Q: A tryptophan sits in a loop amid the otherwise helical binding site of this ESAT-6-like protein from Bifidobacterium. The binder is a nanobody, numbered sequentially rather than by antibody convention.

Target: MADRISAEAGALRKGQQAVAEARQGIENEIRRVRGEIEQMRAYWSGDAANAYTQMVNAWDEKTTSINNQLNNLEQQLSQTEKEQERNEQEHEQNVSKIASMLS

Starting nanobody: QVQLQESGGGLVQAGGSLRLSCAASGSIRSIDPMGWYRQAPGKQREFVAISFLGLTNEAGSVKGRFTISRDNAKNTVYLQMNSLEPEDTAVYYCNVVSERTQYWGQGTQVTVSA

What supports the comparisons between variants?

A: Every structure and binding effect here is computed, and none is measured. Each variant is compared with the baseline, the best design so far.

Q: In the binder's CDR2, F52 rests against the target's I37, Y52 and M55. Is binding preserved in the F52M variant?

A: No, predicted binding is sharply reduced. No reliable bound structure emerges, so contacts cannot explain the loss. Methionine is hydrophobic but more flexible than phenylalanine, which may be costly in this starting sequence.

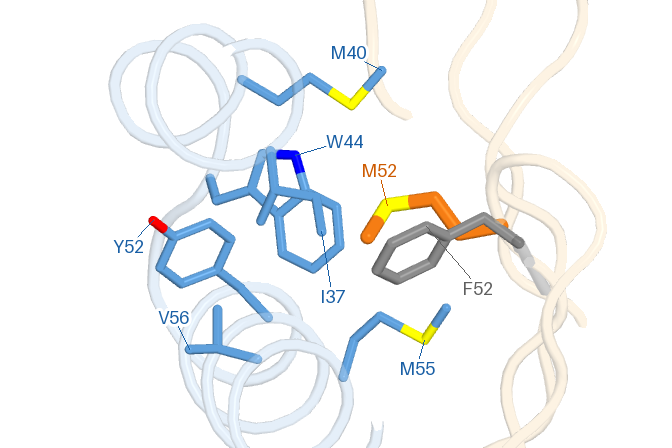
F52M, with the old side chain in gray, the new one in orange and target residues, including I37, Y52 and M55, in blue. Dashes in these pictures mark polar contacts in a single prediction; the description keeps to bonds found in a majority of the models.

Q: The binder's Q102, in CDR3, lies against target Y43. Can Q102Y be regarded as beneficial?

A: No, it is predicted to be strongly detrimental, and the binder cannot be placed with confidence. A rigid ring may fit poorly where a slender polar chain lay.

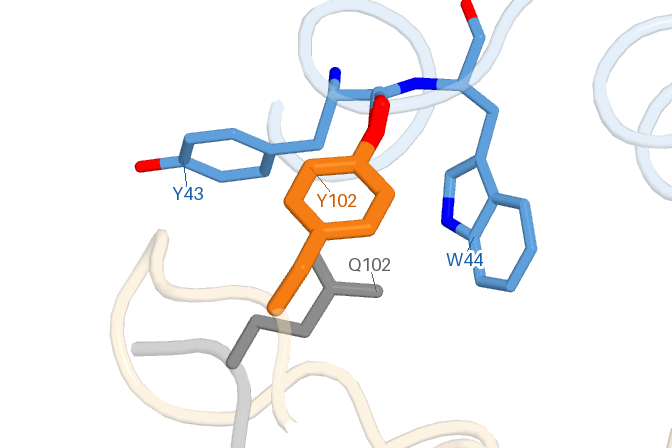
Q102Y beside target Y43 and W44.

Q: Back at binder F52, with its contacts to target I37, Y52 and M55, what does F52I do to affinity?

A: It lowers predicted affinity greatly, again leaving no dependable complex. Isoleucine is shorter and branches near the backbone, so it may not reach into the space the ring fills.

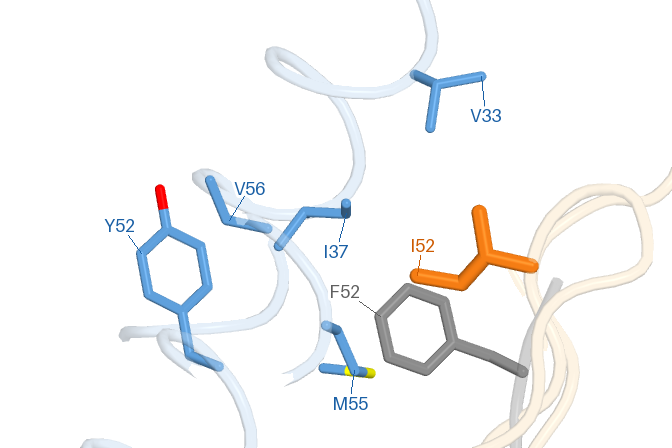
F52I near target I37, Y52 and M55.

Q: The binder's L53, also in CDR2, touches target V33 and W59. Is binding preserved with L53I?

A: Yes, essentially preserved in the prediction, though the baseline stays. Isoleucine keeps W59 and loses V33, suggesting that the tryptophan contact matters more.

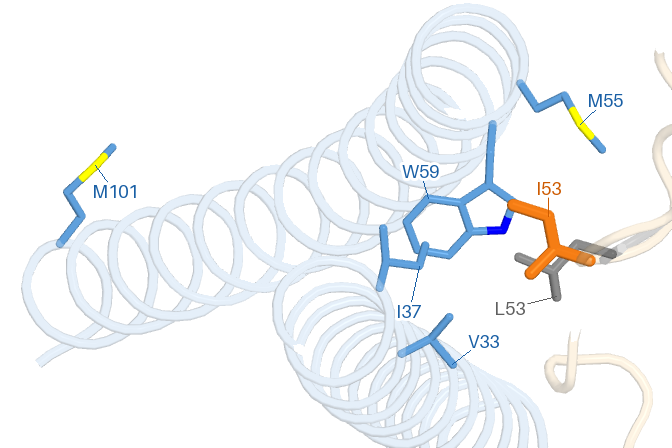
L53I near target V33, I37 and W59.

Q: Binder S51 in CDR2 grazes target M55, while in CDR3 T101 grazes target Y43 and Q102 rests on it. Is S51T+T101Q+Q102K beneficial?

A: Yes, it is predicted to be beneficial and becomes the baseline. T51 and Q101 remain marginal contacts, while K102 hydrogen-bonds to the backbone of target Y43 and lies against W44. Lysine suits such a spot, with a hydrocarbon stem for the ring and a donor at its tip, but the gain belongs to the three substitutions together.

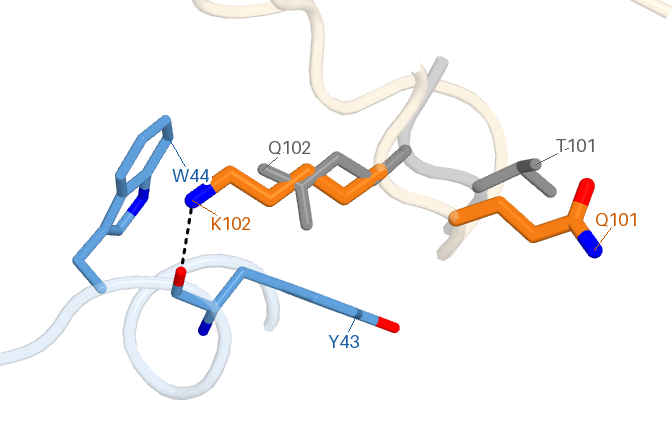
Q102K and T101Q beside target Y43 and W44.

Q: The binder's D32, in CDR1, has no lasting contact with the target. What does D32N do to affinity?

A: It raises predicted affinity and is carried forward. N32 makes no steady contact either, but binder L53 now reaches target I37. The effect looks indirect: removing the charge may reshape the loop or ease repulsion from this acidic target.

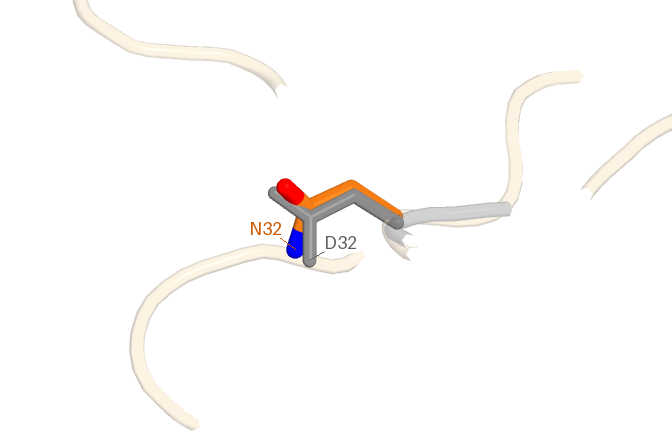
D32N, with no target residue close enough to be drawn.

Q: Binder I50, in CDR2, sits against target W44 and M55. Does the I50V variant preserve binding?

A: No, modelled binding falls steeply. Valine touches the same residues, so the contacts alone do not explain it. Being one carbon shorter, it may fill the space less snugly.

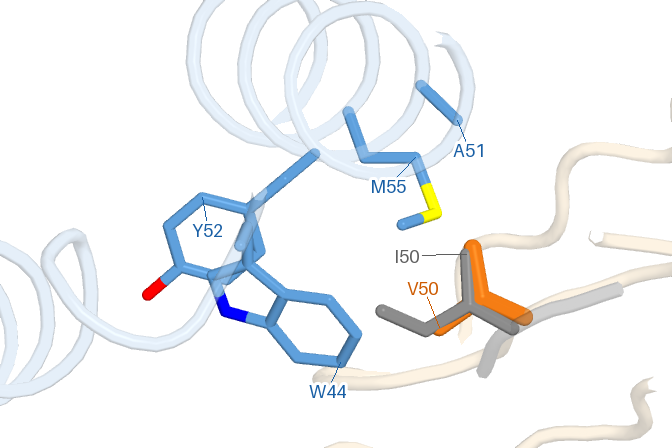
I50V near target W44, A51, Y52 and M55.

Q: Binder K102 bonds to the backbone of target Y43 and leans on W44. Can K102S be counted as beneficial?

A: No, it is computed to be very detrimental. Serine holds neither contact, probably because it is too short. A new hydrogen bond from binder R100 to target Q39 does not make up for that.

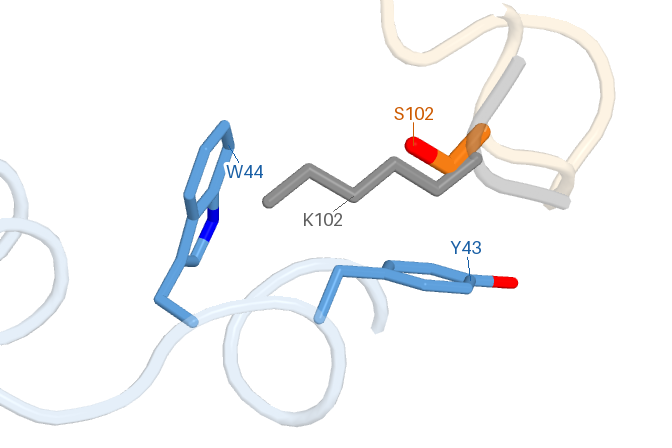
K102S beside target Y43 and W44.

Q: In the binder, I50 contacts target W44 and M55, F52 contacts target I37, Y52 and M55, and L55 contacts target M55, W59 and K62. What does I50W+F52W+L55A do to affinity?

A: Expected affinity drops sharply, and no credible binding arrangement is found. Two tryptophans may crowd the interface while alanine strips away packing, but their effects cannot be separated.

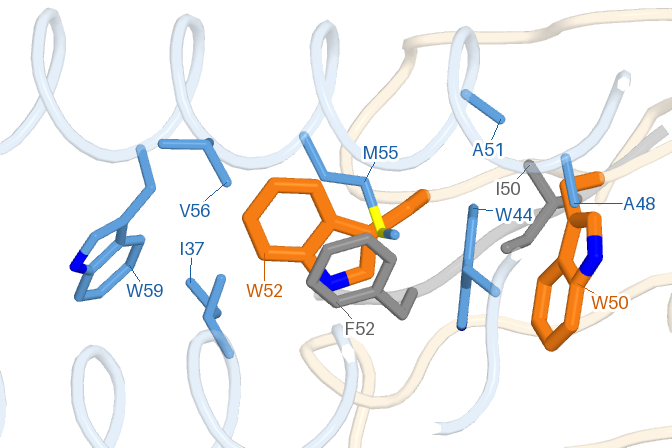
F52W and I50W near target I37, W44, M55 and W59.

Q: The binder's V97, in CDR3, nestles against target M40, Y43 and W44. Is binding preserved with V97W?

A: No, it is reduced in the model. The tryptophan keeps M40 and Y43 but loses W44. Binder F52 gains target M40 and binder L53 loses target I37, suggesting that the bulky ring shifts the fit.

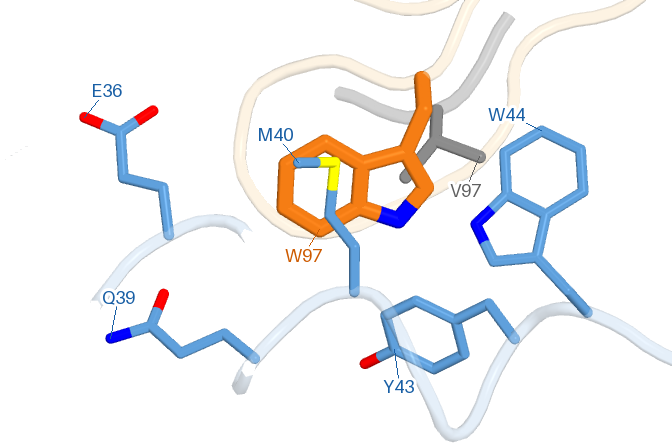
V97W near target M40, Y43 and W44.

Q: Returning to binder K102, against target W44 and the Y43 backbone, is K102E beneficial?

A: No, the prediction is strongly unfavorable, with no trustworthy complex. Glutamate cannot donate a hydrogen bond to a backbone carbonyl, and its negative charge may also be unwelcome.

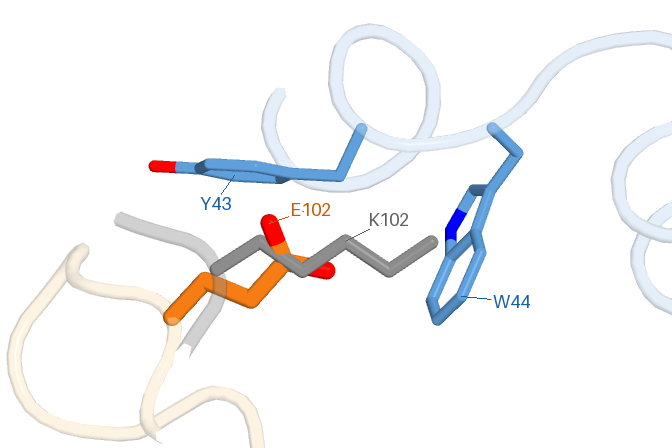
K102E beside target Y43 and W44.

Q: Binder T56, in CDR2, only brushes target M55. What does T56P do to affinity?

A: It lowers computed affinity a great deal. Proline makes no stable contact, and binder L53 loses target I37. Its constrained backbone may distort the strand that positions the neighboring side chains.

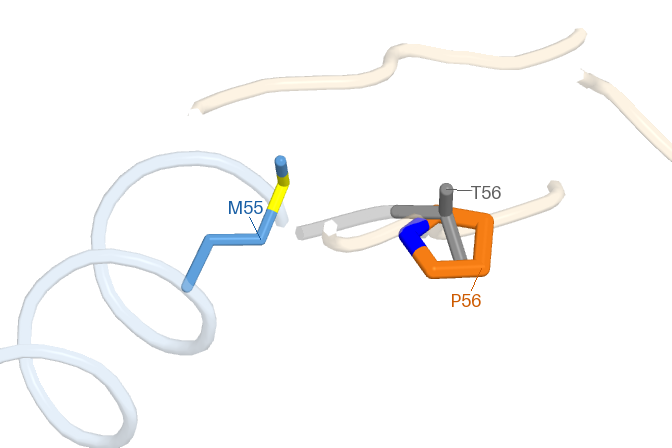
T56P near target M55.

Q: The binder's T51 also just skims target M55. Is binding preserved in the T51V variant?

A: No, predicted binding is reduced. Valine skims M55 too, but binder L53 again slips off target I37. Threonine and valine are similar in shape, so the hydroxyl may help organize CDR2.

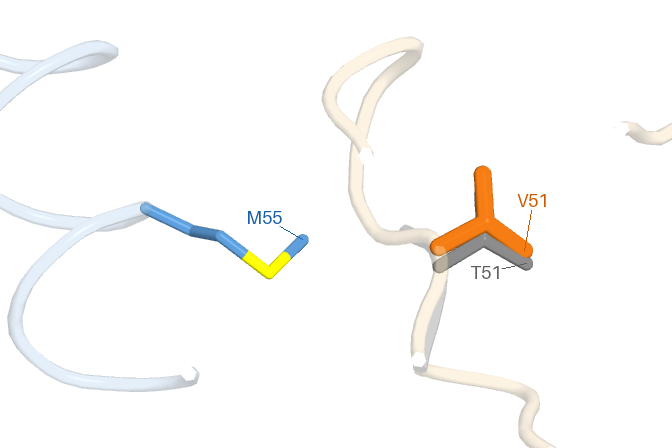
T51V near target M55.

Q: Binder L53 touches target V33, I37 and W59, binder L55 touches target M55, W59 and K62, and binder T56 brushes that same methionine. Can L53W+L55V+T56W be regarded as beneficial?

A: No, it is modelled as strongly detrimental. W53 keeps only W59, V55 retains the leucine's partners and adds A58, and W56 remains peripheral. Binder F52 also loses target Y52, and binder N57 loses target M55. The loop seems to sit less well, though no single substitution can be blamed.

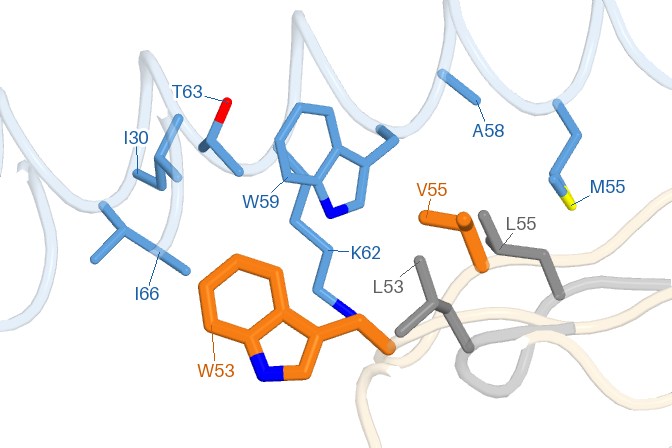
L55V and L53W near target M55, A58, W59 and K62.

Q: What does K102R do to affinity, given the binder lysine's hold on target W44 and the Y43 backbone?

A: Nothing meaningful; predicted affinity holds steady, and lysine stays. Arginine keeps both contacts and also packs against Y43, while binder R100 bonds to target Q39. Set against tyrosine, serine and glutamate, this suggests a preference for a long, flexible, positive donor.

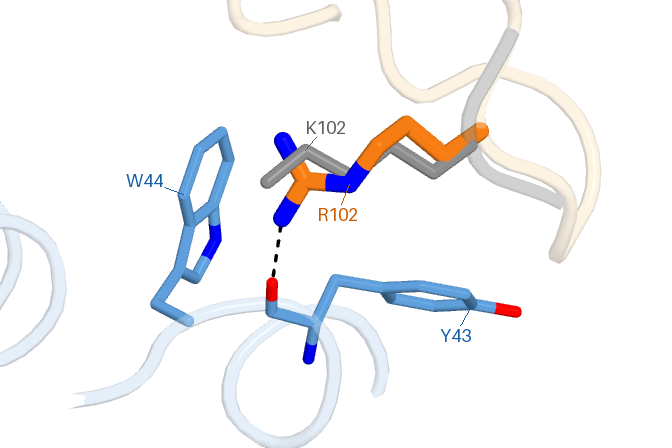
K102R beside target Y43 and W44.

Q: The binder's N57, in CDR2, touches target A51 and M55 and hydrogen-bonds to Q54. Does N57P preserve binding?

A: No, expected binding is much weaker, and the binder's placement becomes uncertain. Proline cannot replace the amide's hydrogen bonding and may strain the backbone as well.

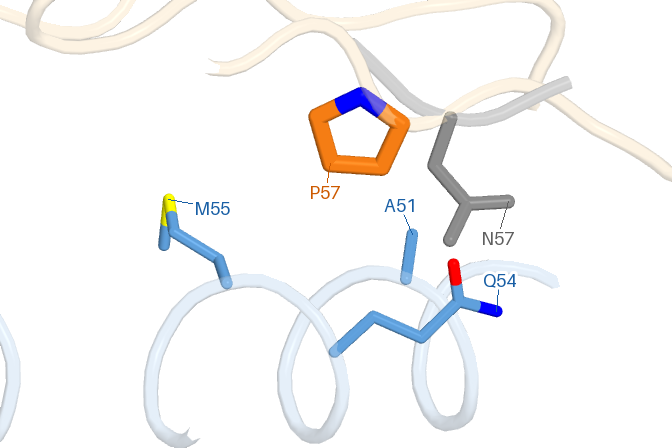
N57P near target A51, Q54 and M55.

Q: In the current baseline, binder F52 still contacts target I37, Y52 and M55. Is F52M beneficial here?

A: Yes, this time it is predicted to be beneficial, and it joins the baseline. Methionine keeps the same partners, binder P33 gains target Y52, and binder N57 loses target M55. The identical substitution fares very badly before S51T+T101Q+Q102K and D32N are in place. Perhaps a flexible chain settles well only once the surrounding interface is better secured, although the contacts do not establish this.

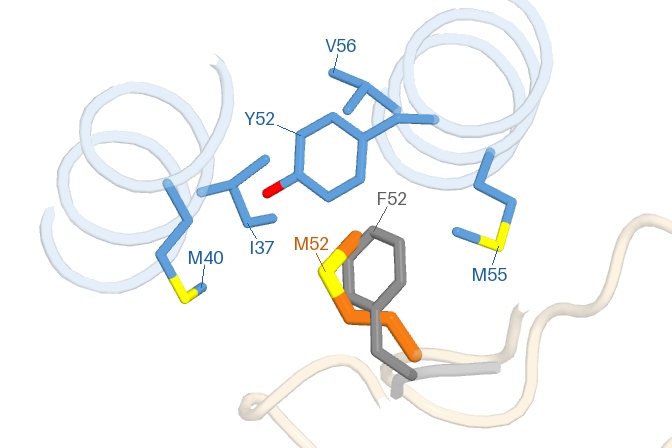
F52M near target I37, M40, Y52 and M55.

Q: The binder's I31, in CDR1, lies against target V33 and E36. What does I31K do to affinity?

A: Modelled affinity is about unchanged, so I31 stays. Lysine packs against E36 and forms a salt bridge with it, but loses V33 and approaches the target's positive R32. Binder L53 picks up V33. These gains and costs plausibly cancel.

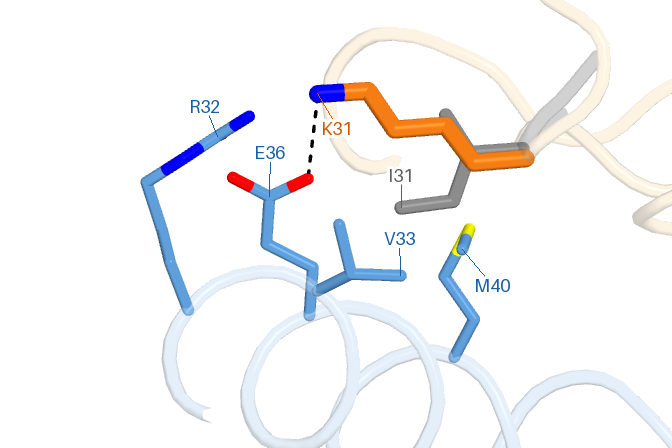
I31K near target R32, V33 and E36.

Q: Which design comes out best overall?

A: The one carrying D32N+S51T+F52M+T101Q+Q102K. It is predicted to bind far better than the starting nanobody, with moderate confidence in the modelled interface.

Final nanobody: QVQLQESGGGLVQAGGSLRLSCAASGSIRSINPMGWYRQAPGKQREFVAITMLGLTNEAGSVKGRFTISRDNAKNTVYLQMNSLEPEDTAVYYCNVVSERQKYWGQGTQVTVSA

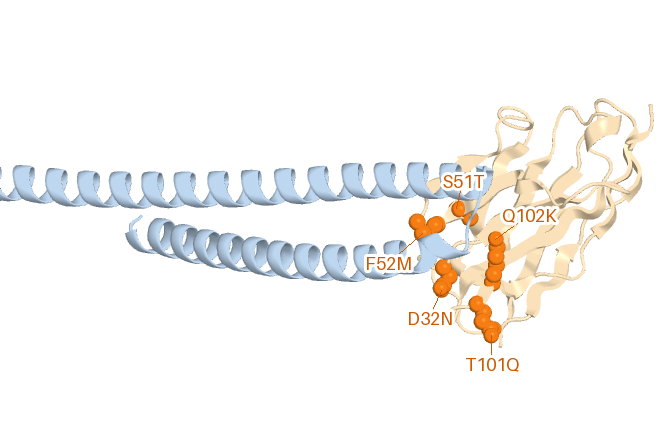
The whole final complex, with the target in pale blue, the binder in pale orange and side chains that differ from the start as orange spheres.

Q: What does this target want from a binder?

A: The predictions favor closely fitted hydrophobic side chains over the target's I37, M40, W44, Y52, M55 and W59. On the binder, that means isoleucine rather than valine at 50, leucine or isoleucine at 53, and compact valine at 97, with P33, F47 and L55 adding packing. Position 52 takes phenylalanine or, in the improved background, methionine.

Around that core, they favor lysine or arginine at binder position 102, reaching target W44 and the Y43 backbone, and keeping binder N57 to bond with target Q54. Binder positions with little direct contact count too: asparagine is preferred to aspartate at 32, and threonine to valine at 51.

They disfavor proline at binder positions 56 and 57, isoleucine at 52 in the starting sequence, and a short, acidic or aromatic residue at 102. Extra bulk looks unpromising as well, since every variant that introduces tryptophan is predicted to bind less well.